Putting a nanobody on a greasy, acid-ringed patch

How does a small antibody domain hold a surface that is oily in the middle and charged around the edge? That is the problem posed by this site on a PsbP C-terminal domain-containing protein from a Cytophagia bacterium. Greasy side chains reward close, dry packing, while the nearby acids penalize negative charge and any polar group left without a partner. The binder is a nanobody, a single domain that reaches its target mainly through three loops, CDR1 to CDR3. Everything below, structures and outcomes alike, was computed by a structure prediction model, and none of it has been tested at the bench.

Target sequence: MKKLTTVFLIIISVLWSSQSFAQKLQSDEGNFSIEFPCTYQKESSEDEVQTTHKFTCDKDNVTFFLGYTVHETEIFGHSDLAQVSVDSFLETVGGEMVSQEEWKILKNPGLKSVMTINDGAVLINYRVVLVDQNQYQLVVLAAKEDFDEKAAEKFFKSFKLEK

Starting nanobody sequence: QVQLQESGGGLVQPGGSLRLSCAASGDISKIKIVGWYRQAPGHQRELVAVKYSGGSPDYTESVKGRFTISRDNARKMVYLQMNSLKPEDTAVYYCNAVEFPAAFGLDEDISYWGQGTQVTVSS

The two are predicted to dock like this:
Amino acid sequence: MKKLTTVFLIIISVLWSSQSFAQKLQSDEGNFSIEFPCTYQKESSEDEVQTTHKFTCDKDNVTFFLGYTVHETEIFGHSDLAQVSVDSFLETVGGEMVSQEEWKILKNPGLKSVMTINDGAVLINYRVVLVDQNQYQLVVLAAKEDFDEKAAEKFFKSFKLEK
Amino acid sequence: QVQLQESGGGLVQPGGSLRLSCAASGDISKIKIVGWYRQAPGHQRELVAVKYSGGSPDYTESVKGRFTISRDNARKMVYLQMNSLKPEDTAVYYCNAVEFPAAFGLDEDISYWGQGTQVTVSS
């Protein structure tokens, strides 16, 4: 029940992205760029210690997501934070880990993973990287029969840190 | 849902020690990160100590060797042992517990805060 609700919330949040045009996101504040395969929607939130920005689009029944968090104070333990981010995401979606490996961009600690939910009915590619006070999370998810491996790889490869 | 309550703050002379306690109520089984932040008047809240699930504790540079974070799941407690206290350690100290680090597209932050406890190191 919670697993299905979480997946639907992610999918539902992109219903308004009916356009098929690729859209490049250039974030000066986030020091990154990425290309979405469709028009994305942005949401932001803030508390005493961090600001979070989320970008989502849905194309051909595939959800593409980037979130970045700017921590307002120094953070540390970056490799451990990357690992607990993966573990927390997996637990929250009620998923099963298929694979996990190191994902370093410019020597910054990160992880990339493949997960499933609903007995393999939904496939998730989840990546996280920590750069100084910024945390970046990238997600591609879809029902297994709709998952587009080439579109997912293109999305992930388009992610560039700007320094 | 988790609720946090700090205790153990107070007035202490430079060089003294305090032990802060953070009592949790509710279901803590999903808590992956525990930490202590502090905020002095006119300053931003800063991370002081953190313990990641499966990882070693870590600390901001100014408190390394003096402060120790620990967690007791059976008693639902988080502690901060503060030794060799200095006037610059004067602040309100906040306990923090996190189920899910923010930034993924879930609609809810799963992070909990206590109300804070004052630590004053008098010169």

Residues are numbered sequentially along each chain, not by an antibody scheme. On the target, Phe76, Leu81, Val84 and Phe89 supply much of the grease, with Asp80 and Glu91 among the acids nearby. In the starting model, the binder's CDR1 placed Lys32 in a salt bridge with the target's Glu91, CDR2 covered Phe76, and the long CDR3 ran past Ser85, Ser88 and Phe89 toward the strand residues Phe65 and Val139. Each variant below was compared with the reference, meaning the best design up to that point.

1. The first edit was Ser56Gly, in CDR2. As long as it was included, the binder was predicted to underperform the reference, so the starting design stayed in place. Ser56 sat at the rim, only just reaching the target's Asp80, and glycine did much the same. The one other change was that the binder's Arg45, in the framework, no longer packed against the target's Val49. Glycine makes a loop more flexible, which may have cost something, but the contacts explain little here.

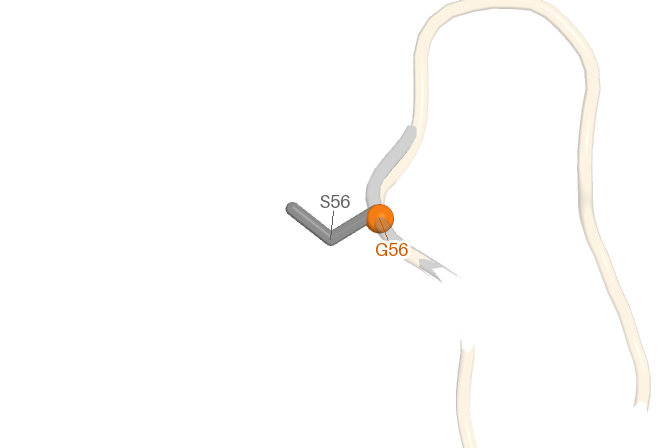
Close-up of Ser56Gly, with the old side chain in gray and the new one in orange; no target residue (blue) is close enough to be drawn. Only one of the repeated predictions is pictured each time, with dashes for its possible hydrogen bonds; a bond that most other predictions lack is treated as absent in the text.

2. Next came Tyr52Met, also in CDR2. With this edit, the overall complex was predicted to be far more loosely bound, and the reference was kept. Tyr52 was a busy residue: its side chain hydrogen-bonded to the backbone of the target's Phe76 and packed against Gly77, Asp80, Leu81 and Val84. The model could not place the methionine variant with confidence, so its contacts cannot be read. A likely reason is that methionine is greasy but has no hydroxyl with which to replace that hydrogen bond.

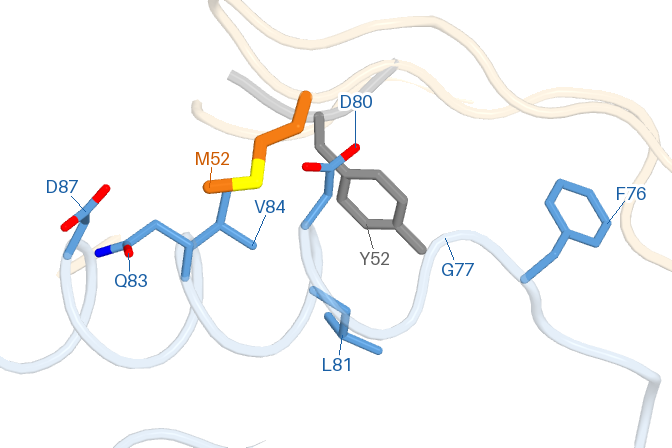
Close-up of Tyr52Met, laid onto the earlier design's pose, near the target's Phe76, Gly77, Asp80, Leu81 and Val84.

3. Two CDR3 edits arrived together: Pro101Ile and Asp107Ala. After them, the binder was predicted to bind tighter, and the pair became the new reference. Pro101 had packed on the target's Ser85, whereas Ile101 only grazed Thr92. Asp107 had made no steady contact, while Ala107 packed on Phe89 and its backbone hydrogen-bonded to Gln137. The whole pose shifted. The binder's Asp58 gained a hydrogen bond to the backbone of Gly77, Ala102 packed on Thr92 and Glu108 on Lys54, while Arg45 let go of Glu48 and Val49, and Phe104 of Phe89. Removing a charge beside greasy Phe89 may have helped, but the two edits were never separated.

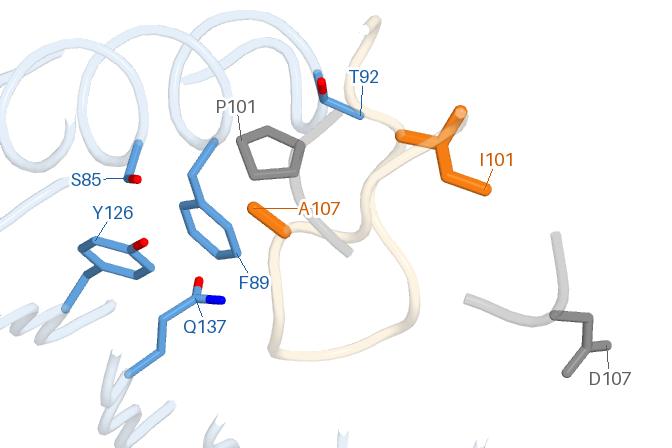
Close-up of Pro101Ile and Asp107Ala, with the old binder laid onto the new pose, near the target's Ser85, Phe89, Thr92 and Gln137.

4. Ser111His changed the far end of CDR3. As long as it was included, the binder was predicted to outbind the reference, and it was carried forward. Ser111 had only brushed the target's Asp47. His111 touched Asp47, Val49 and Gln50, each lightly. The larger, partly polar ring probably helped by covering more of a mixed stretch of surface, though such light contacts are thin evidence.

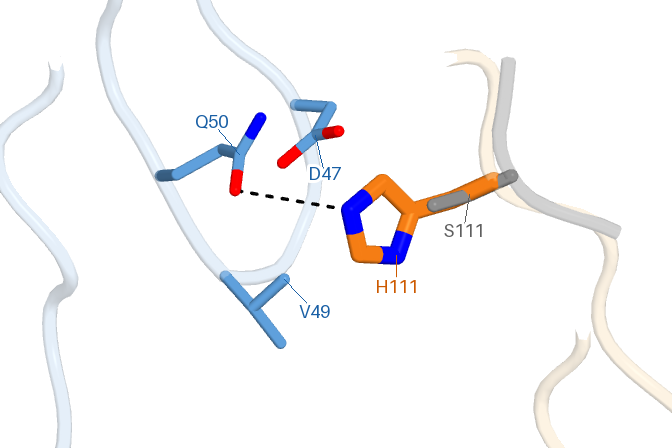
Close-up of Ser111His near the target's Asp47, Val49 and Gln50.

5. Tyr52Phe returned to the CDR2 tyrosine, this time removing only its hydroxyl. With this edit, the overall complex was predicted to be far more loosely bound, so the reference did not change. Tyr52 still bonded to the backbone of Phe76 and packed on Gly77, Asp80, Leu81 and Val84 of the target. Phenylalanine keeps the ring but cannot make that hydrogen bond, which suggests the ring alone is not enough. Again the model gave no trustworthy placement, so the variant's own contacts are unknown.

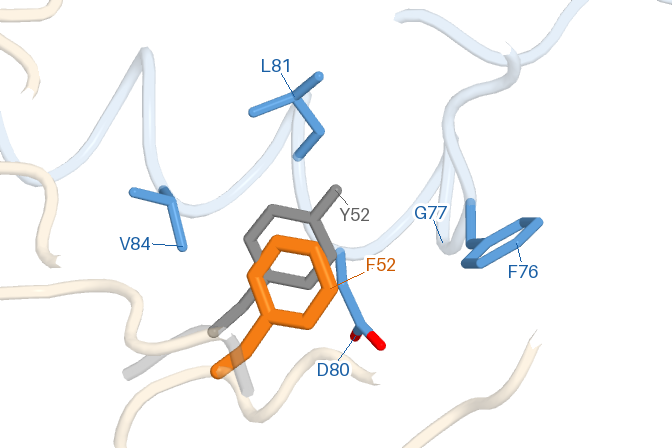
Close-up of Tyr52Phe near the target's Phe76, Gly77, Asp80, Leu81 and Val84.

6. Phe100Val trimmed a large aromatic side chain in CDR3. After this edit, the binder was predicted to bind tighter, and the variant became the reference. Phe100 had packed on the target's Val84 and Ser88; Val100 kept only Ser88. Other CDR3 residues gained contacts: the backbone of Ala102 hydrogen-bonded to Thr92, Ala107 packed on Ser85, and Asp109 packed on Gln50. A plausible reading is that the smaller side chain let the rest of the loop settle closer.

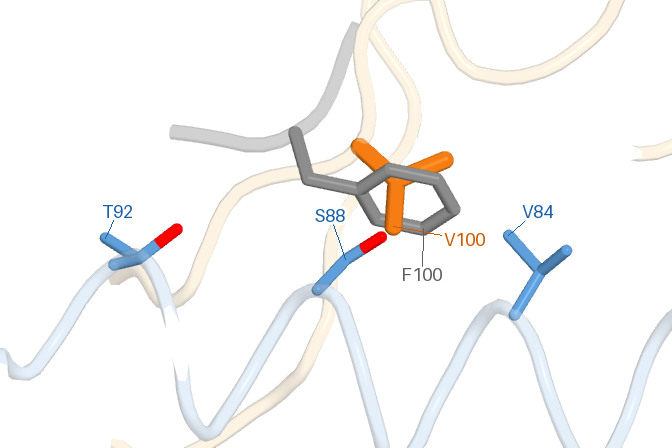
Close-up of Phe100Val near the target's Val84, Ser88 and Thr92.

7. Gly105Val added a branched side chain deeper in CDR3. As long as it was included, the binder was predicted to underperform the reference by a wide margin, and the edit was dropped. Gly105 had lain lightly against the target's Phe65, Phe89 and Val139. Val105 packed on Phe65 and Leu141, a gain on paper, but the binder's Leu47 lost Ile75 and its Leu106 lost Leu66. Glycine can adopt backbone shapes that valine cannot, so the loop may have been strained.

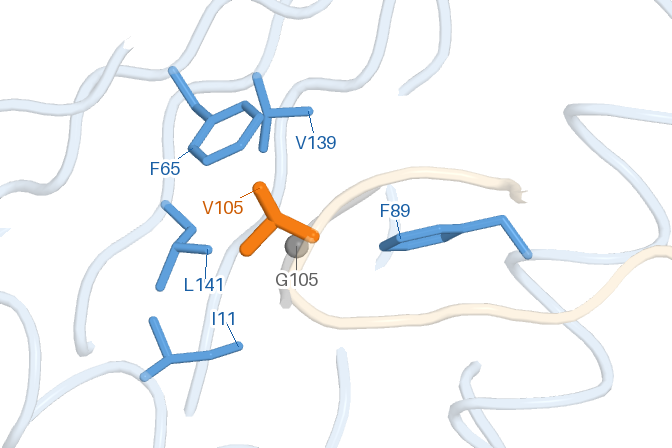
Close-up of Gly105Val near the target's Phe65, Phe89, Val139 and Leu141.

8. Ala107Leu enlarged one of the CDR3 residues introduced earlier. With this edit, the overall complex was predicted to be far more loosely bound, and Ala107 was retained. Alanine had packed on the target's Ser85, with its backbone hydrogen-bonded to Gln137. Leucine kept that bond and touched more, adding Ser88, Phe89 and the side of Gln137. Meanwhile the binder's Leu47 lost Ile75, and the backbone of Ala102 lost its bond to Thr92. The extra bulk probably crowded a tight spot.

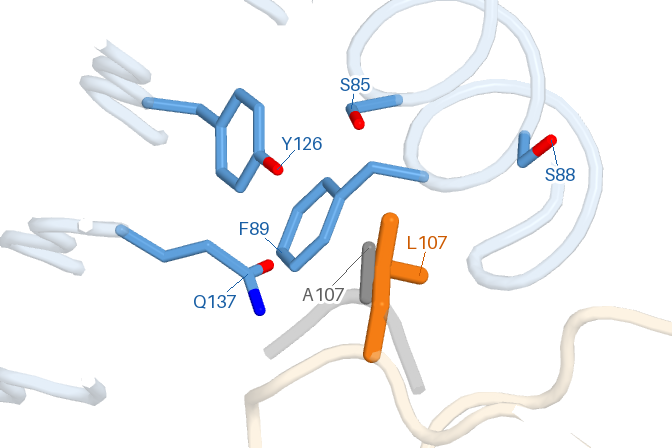
Close-up of Ala107Leu near the target's Ser85, Ser88, Phe89 and Gln137.

9. Phe104Leu swapped an aromatic ring in CDR3 for a smaller greasy chain. After this edit, the binder was predicted to bind much more loosely, and the reference stood. Phe104 had made only slight contact with the target's Lys54 and Phe65, while Leu104 packed on Leu141. The binder's Lys32 gained Val84, but Tyr37 lost Val49, Leu47 lost Ile75 and Leu106 lost Phe65. The position seems to want an aromatic ring, although its few direct contacts do not show why.

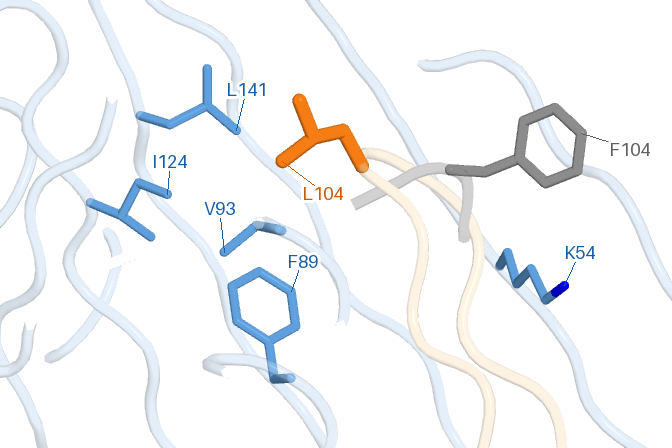
Close-up of Phe104Leu near the target's Lys54, Phe89, Val93 and Leu141.

10. Val50Thr, in CDR2, exchanged a methyl group for a hydroxyl at nearly constant size. As long as it was included, the binder was predicted to fall far short of the reference, which remained in force. Both side chains packed on the target's Phe76. Around them, the binder's Tyr37 moved from Val49 to Thr73, Gln44 lost a hydrogen bond to the backbone of Glu72, Leu47 lost Ile75, and Asp58 came close to the like-charged Asp80. The likeliest cause is a polar group set against a greasy ring.

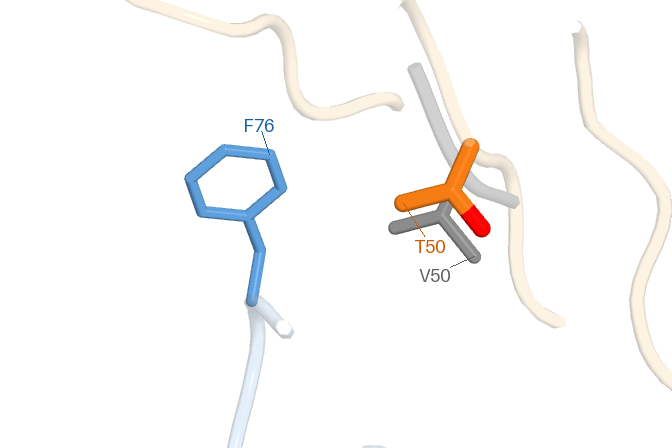
Close-up of Val50Thr against the target's Phe76.

11. Leu106Ile, in CDR3, rearranged a side chain without changing its size. With this edit, the overall complex was predicted to be more tightly bound, and it became the reference. Leu106 had packed on the target's Lys54, Phe65, Leu66, Gly67 and Gln137. Ile106 kept Lys54, Gly67 and Gln137 but gave up the other two, and the binder's Ala107 no longer packed on Ser85. Fewer contacts do not account for a gain. Isoleucine's branch next to the backbone may have steadied the loop.

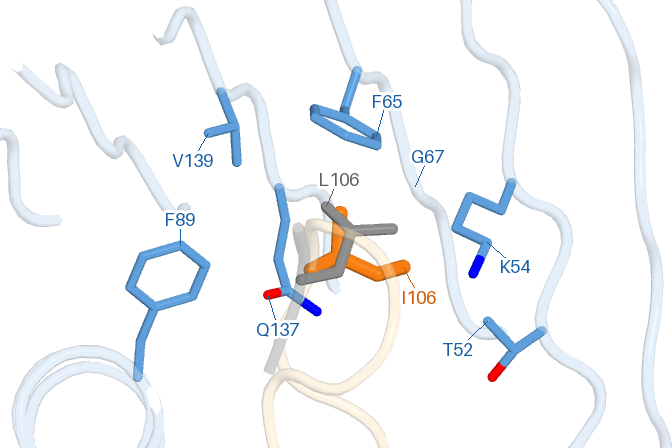
Close-up of Leu106Ile near the target's Lys54, Phe65, Gly67 and Gln137.

12. Tyr52Glu put a negative charge at the CDR2 tyrosine's position. After this edit, the binder was predicted to bind much more loosely, so Tyr52 was kept. The hydrogen bond to the backbone of Phe76 disappeared, as did the packing on Gly77, Leu81 and Val84. Glu52 instead lay against the target's Asp80, where two negative charges should repel. Nearby, the binder's Ile33 lost Val84, and Asp58 lost its bond to the backbone of Gly77.

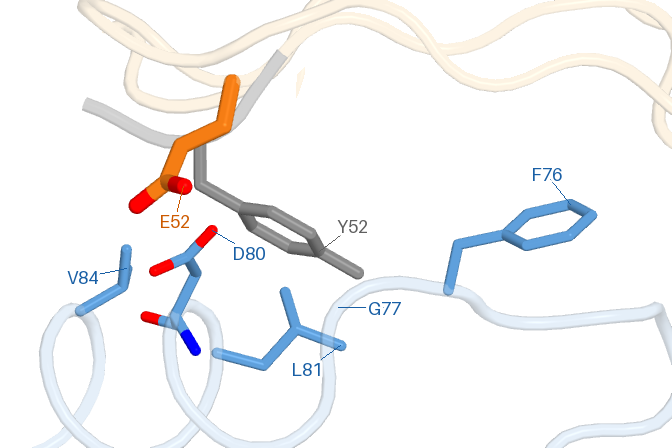
Close-up of Tyr52Glu near the target's Phe76, Gly77, Asp80, Leu81 and Val84.

13. Lys32Leu in CDR1 and Ile101Gln in CDR3 were tried together. As long as both were included, the binder was predicted to underperform the reference badly, and neither was adopted. Lys32 had held a salt bridge with the target's Glu91; Leu32 packed on Val84 and Ser88 instead. At position 101, isoleucine and glutamine alike only skimmed Thr92. The binder's Leu47 also lost Ile75, and Asp109 its hydrogen bond to Gln50. The broken salt bridge is the obvious suspect, but the pair was never split.

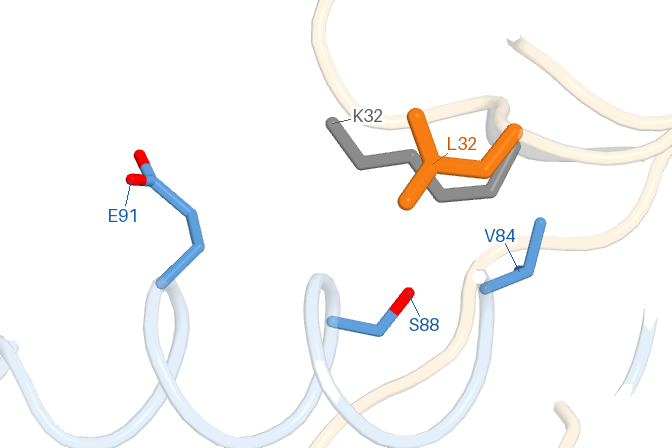
Close-up of Lys32Leu near the target's Val84, Ser88 and Glu91.

14. Phe104Tyr kept the CDR3 ring and added a hydroxyl. With this edit, the overall complex was predicted to be about as tightly bound as before, so the reference stayed as it was. In both versions, the backbone of residue 104 hydrogen-bonded to the target's Lys54. The preserved aromatic ring probably explains the near tie.

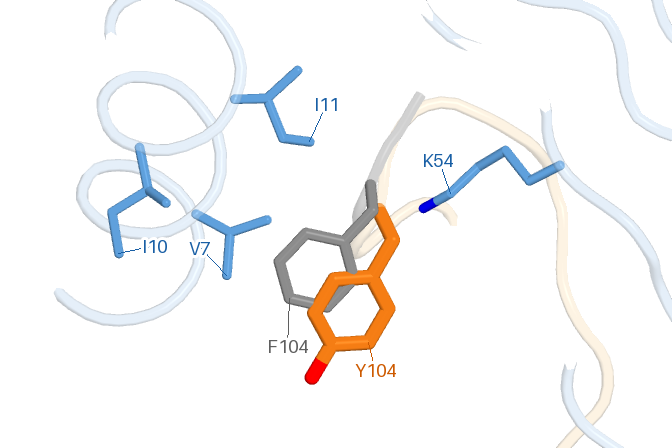
Close-up of Phe104Tyr near the target's Val7, Ile10, Ile11 and Lys54.

15. Ala102Tyr put a large aromatic side chain in the middle of CDR3. After this edit, the binder was predicted to bind much more loosely, and alanine was kept. Ala102 had packed on the target's Phe89 and Thr92. Tyr102 reached Ser85, Phe89 and Gln137 and hydrogen-bonded to Gln135. In exchange, the binder's Ile106 lost Lys54 and Gln137, and the backbone of Ala107 lost its bond to Gln137. The ring was probably too big for the space and pushed its neighbors away.

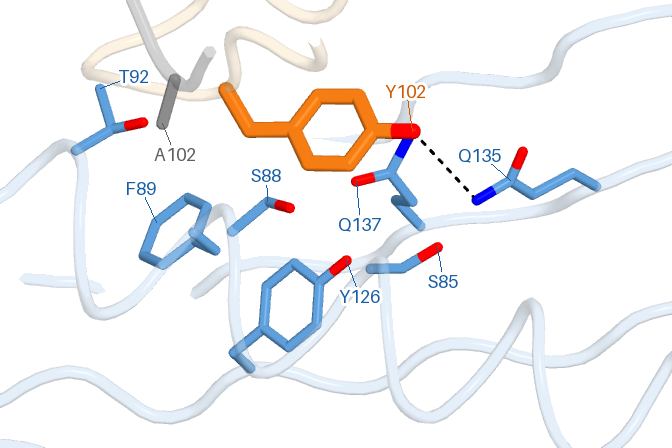
Close-up of Ala102Tyr near the target's Ser85, Phe89, Thr92, Gln135 and Gln137.

16. Ala107Glu tested a longer, charged side chain in CDR3. As long as it was included, the binder was predicted to trail the reference by a wide margin, and it was not carried forward. The backbone of Ala107 had hydrogen-bonded to the target's Gln137. Glu107 packed on Gln137 but lost that bond. As with leucine here, size is a likely part of the problem.

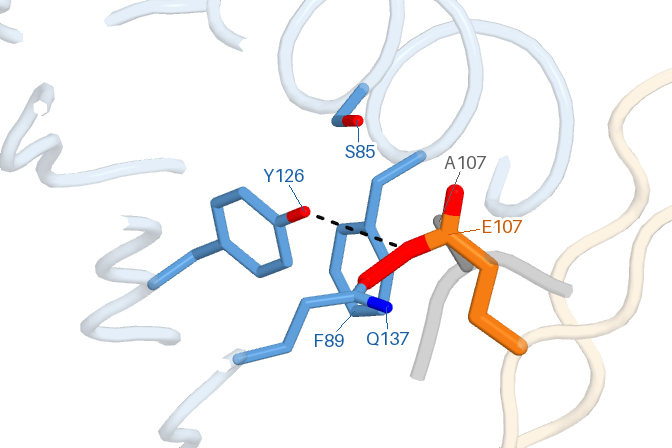
Close-up of Ala107Glu near the target's Ser85, Phe89 and Gln137.

The overall best was therefore the reference set by Leu106Ile, which also carried Pro101Ile, Asp107Ala, Ser111His and Phe100Val. It was predicted to bind far better than the starting design.

Final nanobody sequence: QVQLQESGGGLVQPGGSLRLSCAASGDISKIKIVGWYRQAPGHQRELVAVKYSGGSPDYTESVKGRFTISRDNARKMVYLQMNSLKPEDTAVYYCNAVEVIAAFGIAEDIHYWGQGTQVTVSS

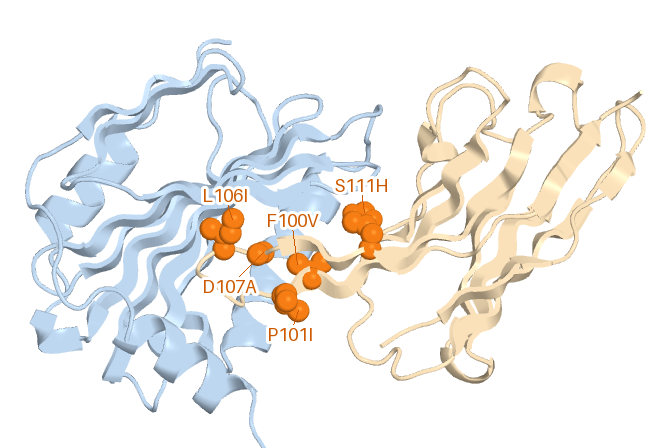
The whole final complex, with the target in pale blue, the binder in pale orange and the side chains that differ from the start shown as orange spheres.

What does this target want from a binder? The predictions favor a tyrosine at 52 above all: methionine, phenylalanine and glutamate each did far worse, which points to a ring and a hydroxyl working together over Phe76 and its neighbors. Beside it, position 50 favors a greasy valine over threonine. Position 32 probably needs a positive charge to answer Glu91, though the only test there included a second edit.

In CDR3, fit appears to matter more than the number of contacts. Positions 102 and 107 favor alanine, and larger side chains did far worse even where they touched more of the target. Position 105 favors glycine over valine. Position 104 wants an aromatic ring, with phenylalanine and tyrosine about equal. Valine at 100, isoleucine at 106 and histidine at 111 each improved the prediction on their own, while isoleucine at 101 and the loss of aspartate at 107 helped only as a pair, so their shares are unknown.

The things to avoid are negative charge near Asp80, polar groups pressed against Phe76, and bulk in the tight middle of CDR3. Serine at 56 is worth leaving alone, though its reason remains unclear.